# Substitutions in a Minibinder Against the Cell Filamentation Protein Fic

The target is the cell filamentation protein Fic, from bacteria.

Target sequence: MRIEDETVWLTQAQMVDLFGRERTVITKHINNIFKEKELVEKSNVHFLHTPISDKPVKFYSLDVIISVGYRVKSQRGTQFRIWANSILKVTY

Starting binder, the first parent: SSPAEATLNFIESFIEEGASAEGVALLFFVMVSINKKIGKKMSKEQIKEIVEFLTKYFPDEKDALESLIYELAKKNGLSKKEADKFLKLFNN

The predicted pose of the binder on its target:
């Protein structure tokens, strides 16, 4: 098992909940991230088994989550960027 | 605004838009993971402040929040020891 205990992987549905945008919008941003080659899909998409399902579930890396956060147009997306900039000490 | 203030503002905007306890637990893990990725660590004081803030909005859901954090940690491949670190913050 790969050790991912210092990072988080989310489903698309969890990113919908996190950023407060429709699934189709989140899907579009994810597709553009890979189309634009910002991130490599092979290393940023995992299929993992969960206790709830017999089938593997598709999970996206923290890097994908961050990139979606910087692309999404929502109040949660705006607050994400304000917060993220503050911890990087990038303030206006 | 300071990183601490920006963190609470982000969580508060998430809650005001009607986020569930599960959604808030998810946000908490994302924020911790991002801090760790950039070589920063939330202080014990900052985490305590967040837990107190969440208890204010979910006063009767402390046990539910703890269960959801543990389940979310397991889904994301965290060890029991790592999950227990997060759960101790809710128990003070």
């Amino acid at each position: 098992m790969r050790i991912e205990d210092e990072t988080v992987w989310l489903t698309q549905a969890q990113m919908v909940d996190l950023f407060g945008r429709e699934r189709t919008v989140i899907t579009k941003h994810i597709n553009n991230i890979f189309k634009e080659k910002e991130l490599v899909e092979k290393s940023n998409v995992h299929f993992l088994h969960t206790p709830i399902s017999d089938k593997p579930v598709k999970f996206y890396s923290l890097d994908v989550i961050i990139s979606v956060g910087y692309r999404v147009k929502s109040q949660r997306g705006t607050q994400f960027r304000i917060w993220a900039n503050s911890i990087l000490k990038v303030t206006y | 605004s300071s990183p601490a203030e920006a963190t609470l503002n982000f969580i508060e905007s998430f809650i005001e838009e009607g986020a569930s306890a599960e959604g808030v637990a998810l946000l908490f893990f994302v924020m911790v993971s991002i801090n760790k990725k950039i070589g920063k660590k939330m202080s014990k004081e900052q985490i305590k402040e967040i837990v107190e803030f969440l208890t204010k909005y979910f006063p009767d859901e402390k046990d539910a929040l703890e269960s959801l954090i543990y389940e979310l940690a397991k889904k994301n491949g965290l060890s029991k020891k790592e999950a227990d670190k997060f759960l101790k913050l809710f128990n003070n």

Structures and binding outcomes alike are computed, with a model judging each interface; nothing here is measured.

1. Take three substitutions in the binder's helix 2: L to F at position 26, L to T at position 27 and K to Y at position 37. In the parent, L26 packs against the target's L10 and Q14, L27 against its L18, and K37 lies over L62 and I66 while forming a salt bridge with D63. Is the variant better, worse or the same as the parent for binding the target? Far worse, by prediction. F26 keeps its contacts and adds M1, but T27 hardly reaches L18, and Y37 touches E6, T7 and L62 without the salt bridge. A likely reason is that tyrosine has no positive charge to offer D63, though the three changes are not separated. The parent stays.

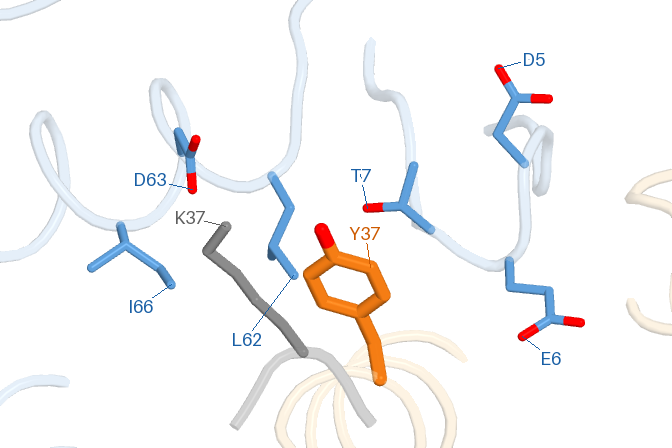
Close-up of K37Y, with the old side chain in gray, the new one in orange and the target's residues, including E6, L62 and D63, in blue. Throughout, dashed lines are the polar contacts of just the one model drawn; some don't hold up in repeat predictions, and the text doesn't count them.

2. Now the substitutions are A to M at position 19, in a loop, F to L at position 29, in helix 2, and N to Q at position 76, in another loop. A19 and F29 make only marginal contact, with the target's R76 and V8 respectively; N76 packs on V8 and its side chain hydrogen-bonds to the backbone of W9. Should this be considered a gain-of-binding variant? No, predicted binding is about neutral. M19 now reaches L18 and L29 reaches M1 and I3, while Q76 loses its steady contacts. New nonpolar contacts may be offsetting the lost hydrogen bond. The parent is unchanged.

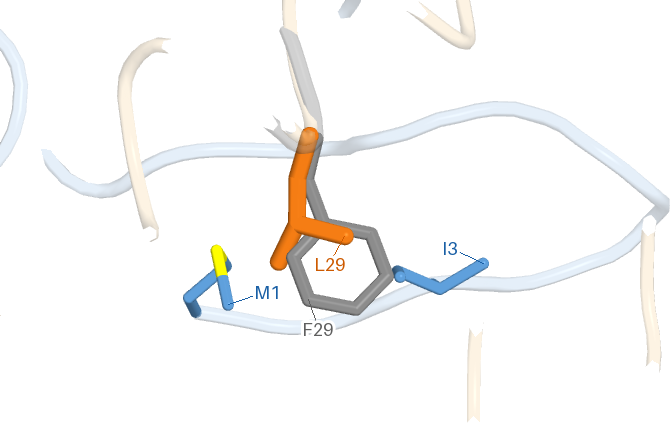
Close-up of F29L beside the target's M1 and I3.

3. Next, E to D at position 17, in helix 1, comes with F to Y at position 29. E17 packs on the target's Q75 and R76 and forms a salt bridge with R76; F29 barely meets V8. Do these substitutions make the association less stable? No, predicted stability is about the same. D17 keeps the salt bridge but no longer packs on Q75, and Y29 contacts M1 and I3. Aspartate is shorter than glutamate but carries the same charge, which probably explains why the pairing survives. The parent stays.

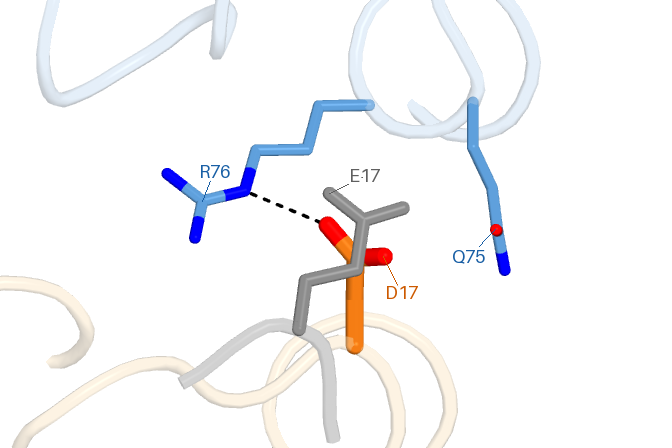
Close-up of E17D with the target's Q75 and R76.

4. This step combines F to W at position 10, in helix 1, L to F at position 27, and E to Q at position 82, in helix 5. F10 packs on the target's Q79, F80 and W83, L27 on L18, and E82 lies against D5, a residue of like charge. Is the variant likely to gain or lose affinity? It is predicted to lose affinity. W10 holds all three of its contacts, F27 almost loses L18, and Q82 makes no steady contact. The larger, flatter ring at position 27 may suit L18 less well than leucine does, but the substitutions were not tested apart. The parent stays.

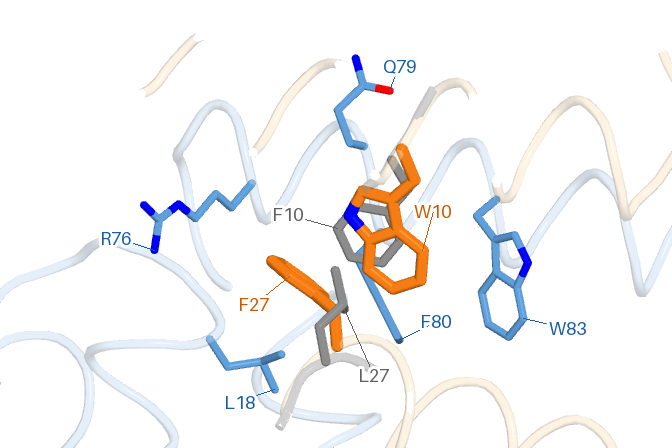
Close-up of F10W and L27F near the target's L18, Q79, F80 and W83.

5. Consider F to L at position 10 together with E to L at position 82. As before, F10 packs on the target's Q79, F80 and W83, and E82 sits near the like-charged D5. Is this pair better, worse or the same as the parent? Better, by prediction. L10 keeps all three contacts, and L82 packs on I3 instead. Removing a negative charge from beside D5 probably helps, although the share owed to each substitution is unknown. Both are carried forward, making this variant the new parent.

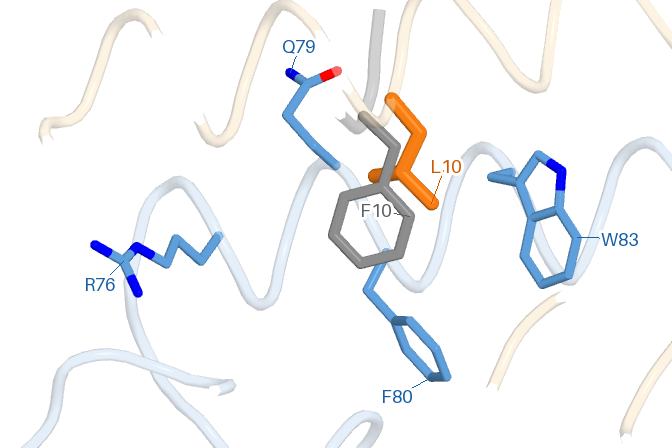
Close-up of F10L with the target's Q79, F80 and W83.

6. Three helix 2 substitutions follow: G to Y at position 23, L to D at position 26 and V to T at position 30. G23 only grazes the target's D17 and L18, L26 packs on M1, Q14 and L18, and V30 packs on I65. Would this count as a gain of binding? No, it is predicted to lose binding, and by a large margin. The model no longer settles on a dependable placement, so no new contacts can be read. One plausible cause is the charge that L26D puts among largely nonpolar contacts. The parent stays.

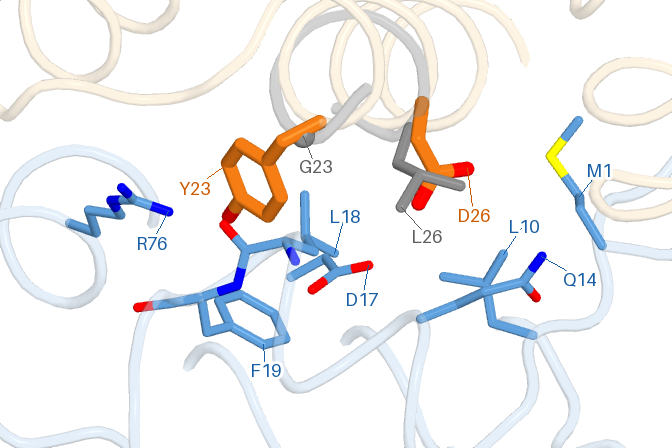
Close-up of G23Y and L26D, the variant laid onto the earlier design's pose, with the target's M1, Q14, D17 and L18.

7. Here L becomes R at position 27 and L becomes M at position 78, in a loop. L27 packs on the target's L18, and L78 on I3. Is the association made less stable? Yes, much less stable in the prediction. R27 gains a salt bridge with D17 and a side-chain hydrogen bond to that residue's backbone, and still packs on L18, but it also comes close to the like-charged R76. M78 loses steady contact and the whole pose shifts. Repulsion from R76 may contribute, though the contacts do not fully explain so large a loss. The parent stays.

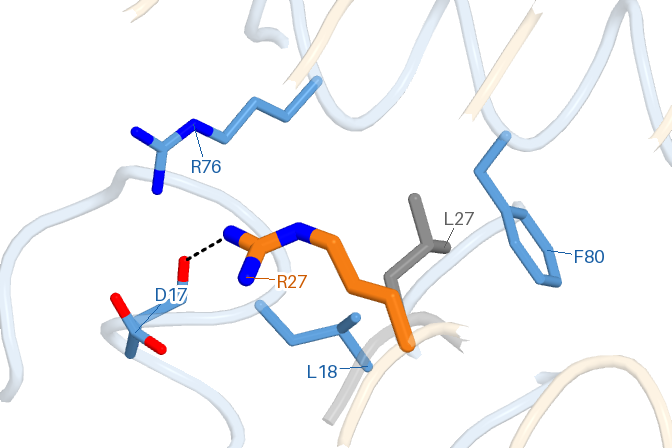
Close-up of L27R with the target's D17, L18 and R76.

8. Helix 2 changes at three places: L to Y at position 27, I to L at position 34 and I to V at position 38. L27 packs on the target's L18, I34 on L62, I66, F80 and W83, and I38 on I87 and L88. Is affinity likely to be gained or lost? Lost, and heavily, according to the prediction. Y27 touches L18 and R76 and hydrogen-bonds through its side chain to the backbone of L18. L34 gives up L62 and F80 for A84, and V38 gives up I87. Thinner nonpolar packing is a reasonable explanation. The parent stays.

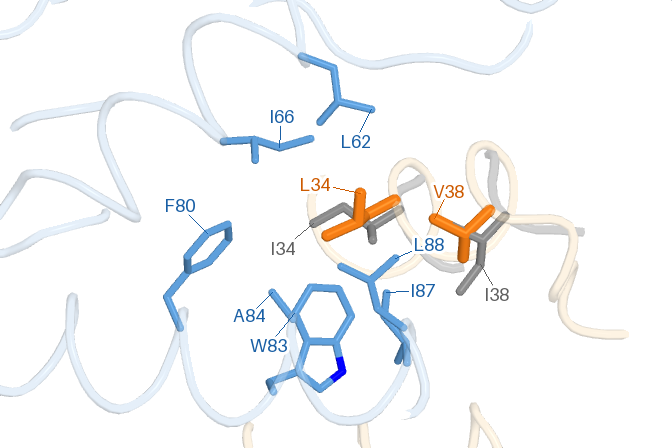
Close-up of I34L and I38V with the target's L62, F80, W83, I87 and L88.

9. Next come S to K at position 33 and I to Y at position 34, neighbors in helix 2. S33 packs on the target's V8 and L62; I34 packs on L62, I66, F80 and W83. Better, worse or the same? Worse, by prediction. K33 reaches E6, T7 and V8, and its side chain hydrogen-bonds to the backbone of D5. Y34 keeps I66 and W83 and adds A84, but leaves L62 and F80. The lost nonpolar contacts may outweigh what the lysine adds. The parent stays.

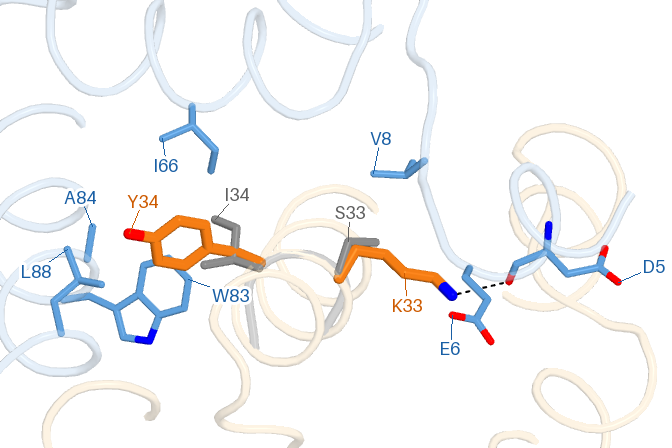
Close-up of I34Y and S33K with the target's D5, E6, V8, I66 and W83.

10. The substitutions are M to Q at position 31, in helix 2, K to A at position 75, in helix 4, and K to R at position 81, in helix 5. M31 packs on the target's W83, while K75 and K81 have no steady contact. Is this a gain-of-binding variant? Yes, it is predicted to gain binding. Q31 still packs on W83, A75 now packs on I3, and R81 remains without contact. The small, nonpolar alanine may sit more easily beside I3 than a charged lysine, but the gain belongs to the set. All three are carried forward into a new parent.

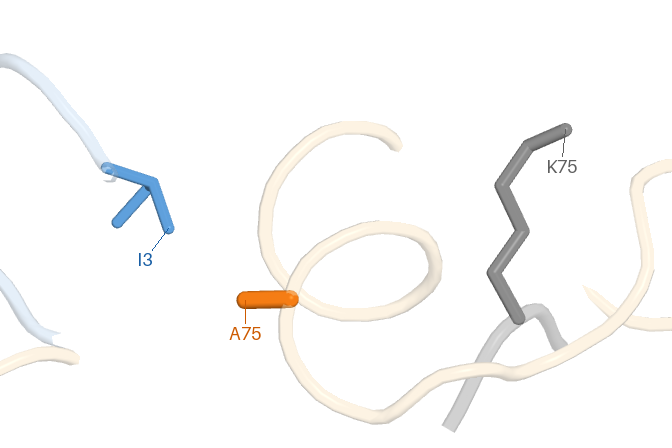
Close-up of K75A with the target's I3, the old binder laid onto the new pose.

11. Now L becomes G at position 10 and A becomes Y at position 19. L10 packs on the target's Q79, F80 and W83; A19 barely meets R76. Does this destabilize the association? Yes, the prediction is a far less stable one, with no trustworthy placement of the binder. Glycine has no side chain to cover F80 and W83, which is the simplest explanation, though A19Y may also matter. The parent stays.

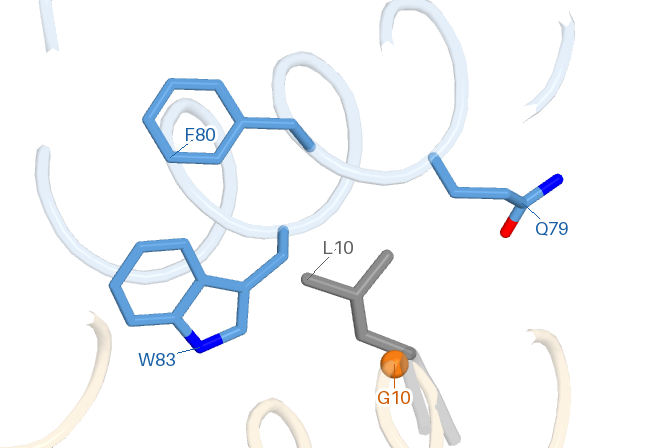
Close-up of L10G with the target's Q79, F80 and W83.

12. Position 10 changes again, L to F, alongside E to R at position 22 and F to A at position 29, both in helix 2. L10 holds Q79, F80 and W83, E22 lies near the like-charged D17, and F29 packs on M1 and I3. Is affinity likely to rise or fall? It is expected to fall a long way, again without a reliable pose. E22R should relieve repulsion with D17, so charge there does not explain the result; the loss of F29's ring is one possible cause. The parent stays.

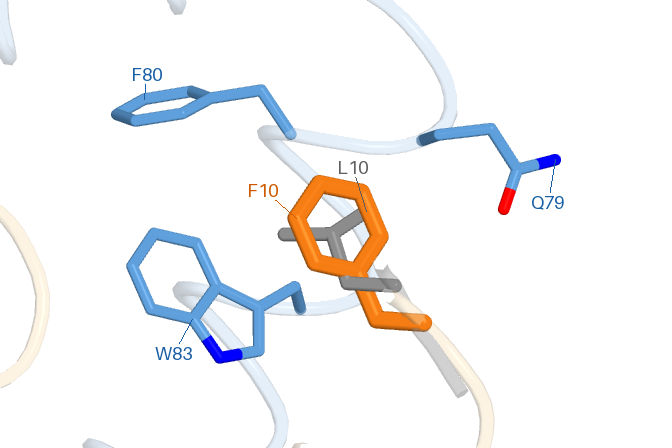
Close-up of L10F with the target's Q79, F80 and W83.

13. Two helix 2 residues shrink or grow slightly: G to A at position 23 and I to A at position 38. G23 only brushes the target's D17 and L18, and I38 packs on I87 and L88. Is the pair better, worse or the same? About the same, by prediction. A23 still makes only light contact, and A38 keeps I87 but not L88. The binder's K40 also packs on I87 and hydrogen-bonds through its side chain to the backbone of S86, which may make up for the smaller residue at 38. The parent stays.

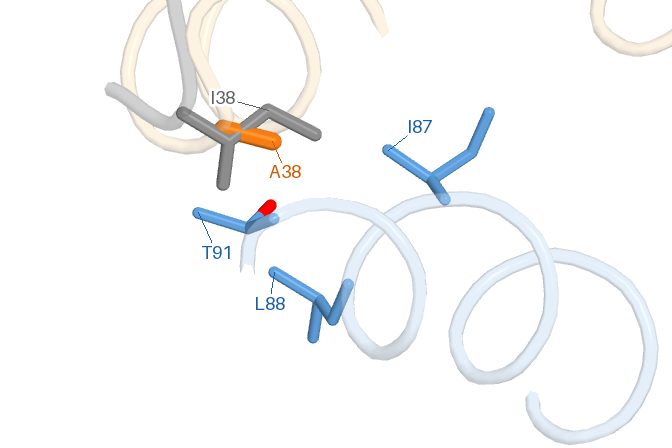
Close-up of I38A with the target's I87 and L88.

14. This step pairs F to E at position 29 with I to N at position 34. F29 packs on the target's M1 and I3, and I34 on L62, I66 and W83. Does binding improve? No, the prediction is a large loss of binding, with no settled pose. Both substitutions put polar or charged groups where nonpolar side chains had packed, a likely reason for the failure, but they cannot be told apart. The parent stays.

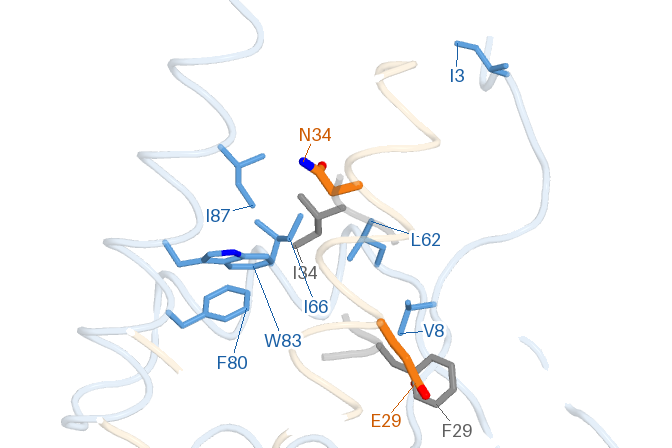
Close-up of I34N and F29E with the target's I3, L62, I66 and W83.

15. Try L to S at position 26 and I to W at position 34. L26 packs on the target's M1, Q14 and L18; I34 packs on L62, I66 and W83. Is the association less stable? No, its predicted stability is about the same. S26 touches only L10, while W34 keeps all three of the isoleucine's contacts and adds I87 and L88. The broad nonpolar surface of tryptophan may compensate for the smaller serine. The parent stays.

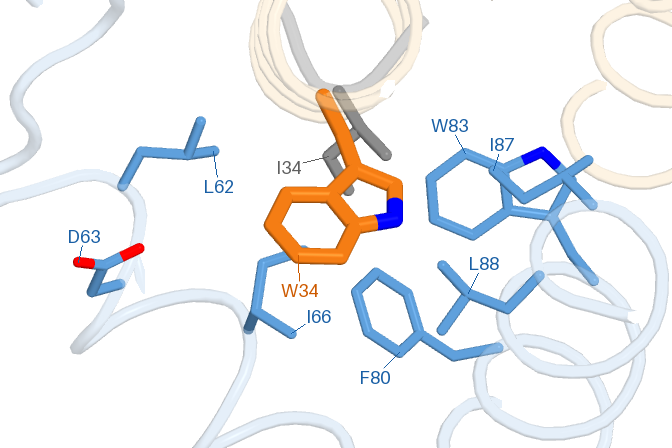
Close-up of I34W with the target's L62, I66, W83, I87 and L88.

16. The substitutions are E to A at position 17, G to A at position 23 and V to R at position 30. E17 packs on the target's Q75 and R76, G23 barely meets D17 and L18, and V30 packs on I65. Will affinity be gained or lost? Lost, by a wide margin in the prediction, and the pose is no longer dependable. V30R would place a charge where valine packs on a nonpolar residue, a plausible cause, though E17A also removes a charge that suits R76. The parent stays.

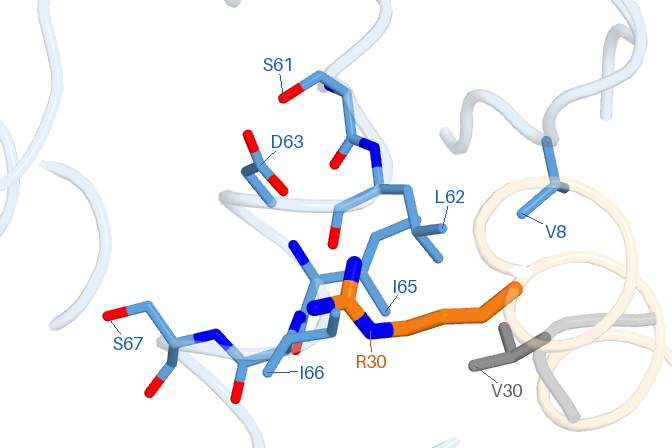
Close-up of V30R, the variant laid onto the earlier design's pose, with the target's L62, I65 and I66.

17. Two glycines become alanines, at position 23 in helix 2 and position 77 in a loop. G23 barely meets the target's D17 and L18, and G77 has no steady contact. Better, worse or the same as the parent? Far better, by prediction. A23 packs on D17, while A77 packs on W9 and F59 and shares a backbone-to-backbone hydrogen bond with W9. The added methyl at 77 probably supplies useful nonpolar contact. Since G23A brought no clear change when paired with I38A, G77A is the likelier contributor, but it was never tested alone. Both are carried forward into a new parent.

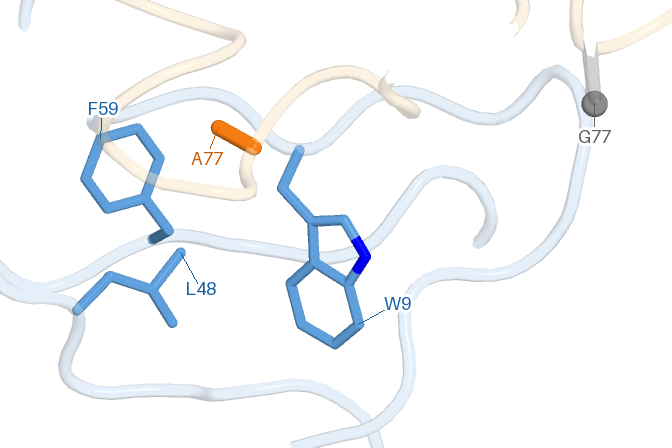
Close-up of G77A with the target's W9, L48 and F59, the old binder laid onto the new pose.

18. Finally, E becomes H at position 22 and I becomes Y at position 38. E22 lies near the like-charged D17, and I38 packs on the target's I87 and L88. Is this a gain-of-binding variant? No, predicted binding is about neutral. H22 packs on D17 and hydrogen-bonds to it, but the binder's S20 loses its own hydrogen bond to D17. Y38 keeps L88 and drops I87, and K40 loses its hydrogen bond to the backbone of I87. These gains and losses may roughly cancel. The parent stays.

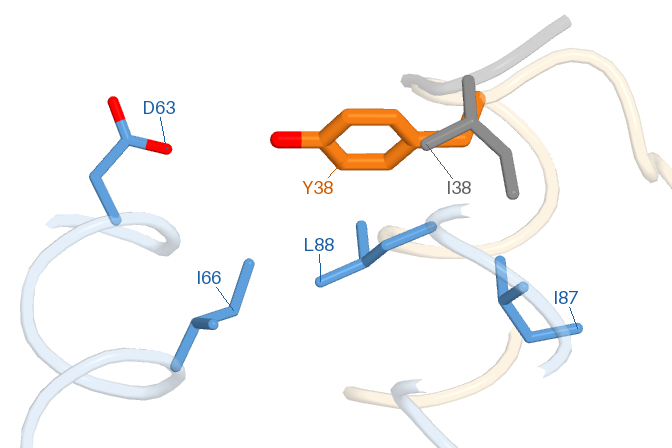
Close-up of I38Y with the target's I66, I87 and L88.

The best design overall is therefore the parent from step 17, which carries F10L, E82L, M31Q, K75A, K81R, G23A and G77A. It is predicted to bind far better than the starting binder.

Final binder sequence: SSPAEATLNLIESFIEEGASAEAVALLFFVQVSINKKIGKKMSKEQIKEIVEFLTKYFPDEKDALESLIYELAKANALSKRLADKFLKLFNN

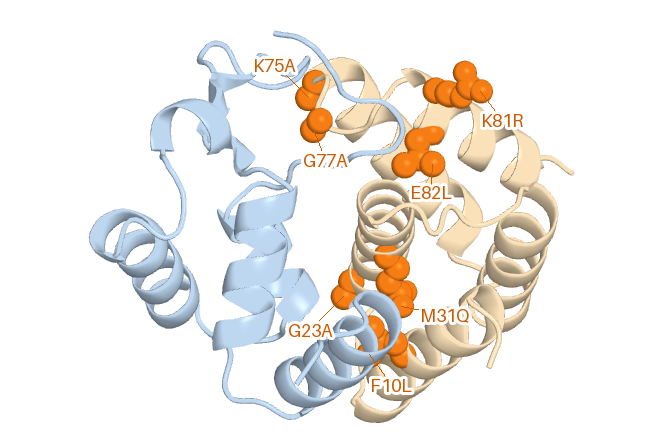
The whole final complex, with the target in pale blue, the binder in pale orange and the side chains that differ from the start as orange spheres.

What does this target want from a binder? The predictions favor a nonpolar core made by helices 1 and 2. Leucine at position 10 covers the target's Q79, F80 and W83; glycine there came with a collapse. Leucine at position 27 meets L18, and every replacement tried (T, F, R, Y) came in a losing set. Valine at position 30 meets I65, and neither threonine nor arginine appeared in a successful set. Isoleucine at position 34 packs on L62, I66, F80 and W83; tryptophan was tolerated beside L26S, whereas leucine, tyrosine and asparagine all came with losses.

Other positions look more forgiving. Position 38 accepted alanine or tyrosine in neutral sets, and position 29 accepted leucine or tyrosine, while alanine and glutamate there accompanied large losses. Around this core, charge should match: E17 faces the target's R76, and K37 faces its D63. Near D5, leucine at position 82 looks preferable to glutamate. Small alanines at positions 75 and 77 appear to suit the surface around F59 and W9.

The things to avoid are polar or charged side chains in the nonpolar core, and bulk at position 27. Because every step combined substitutions, these are leanings to test one at a time, not settled rules.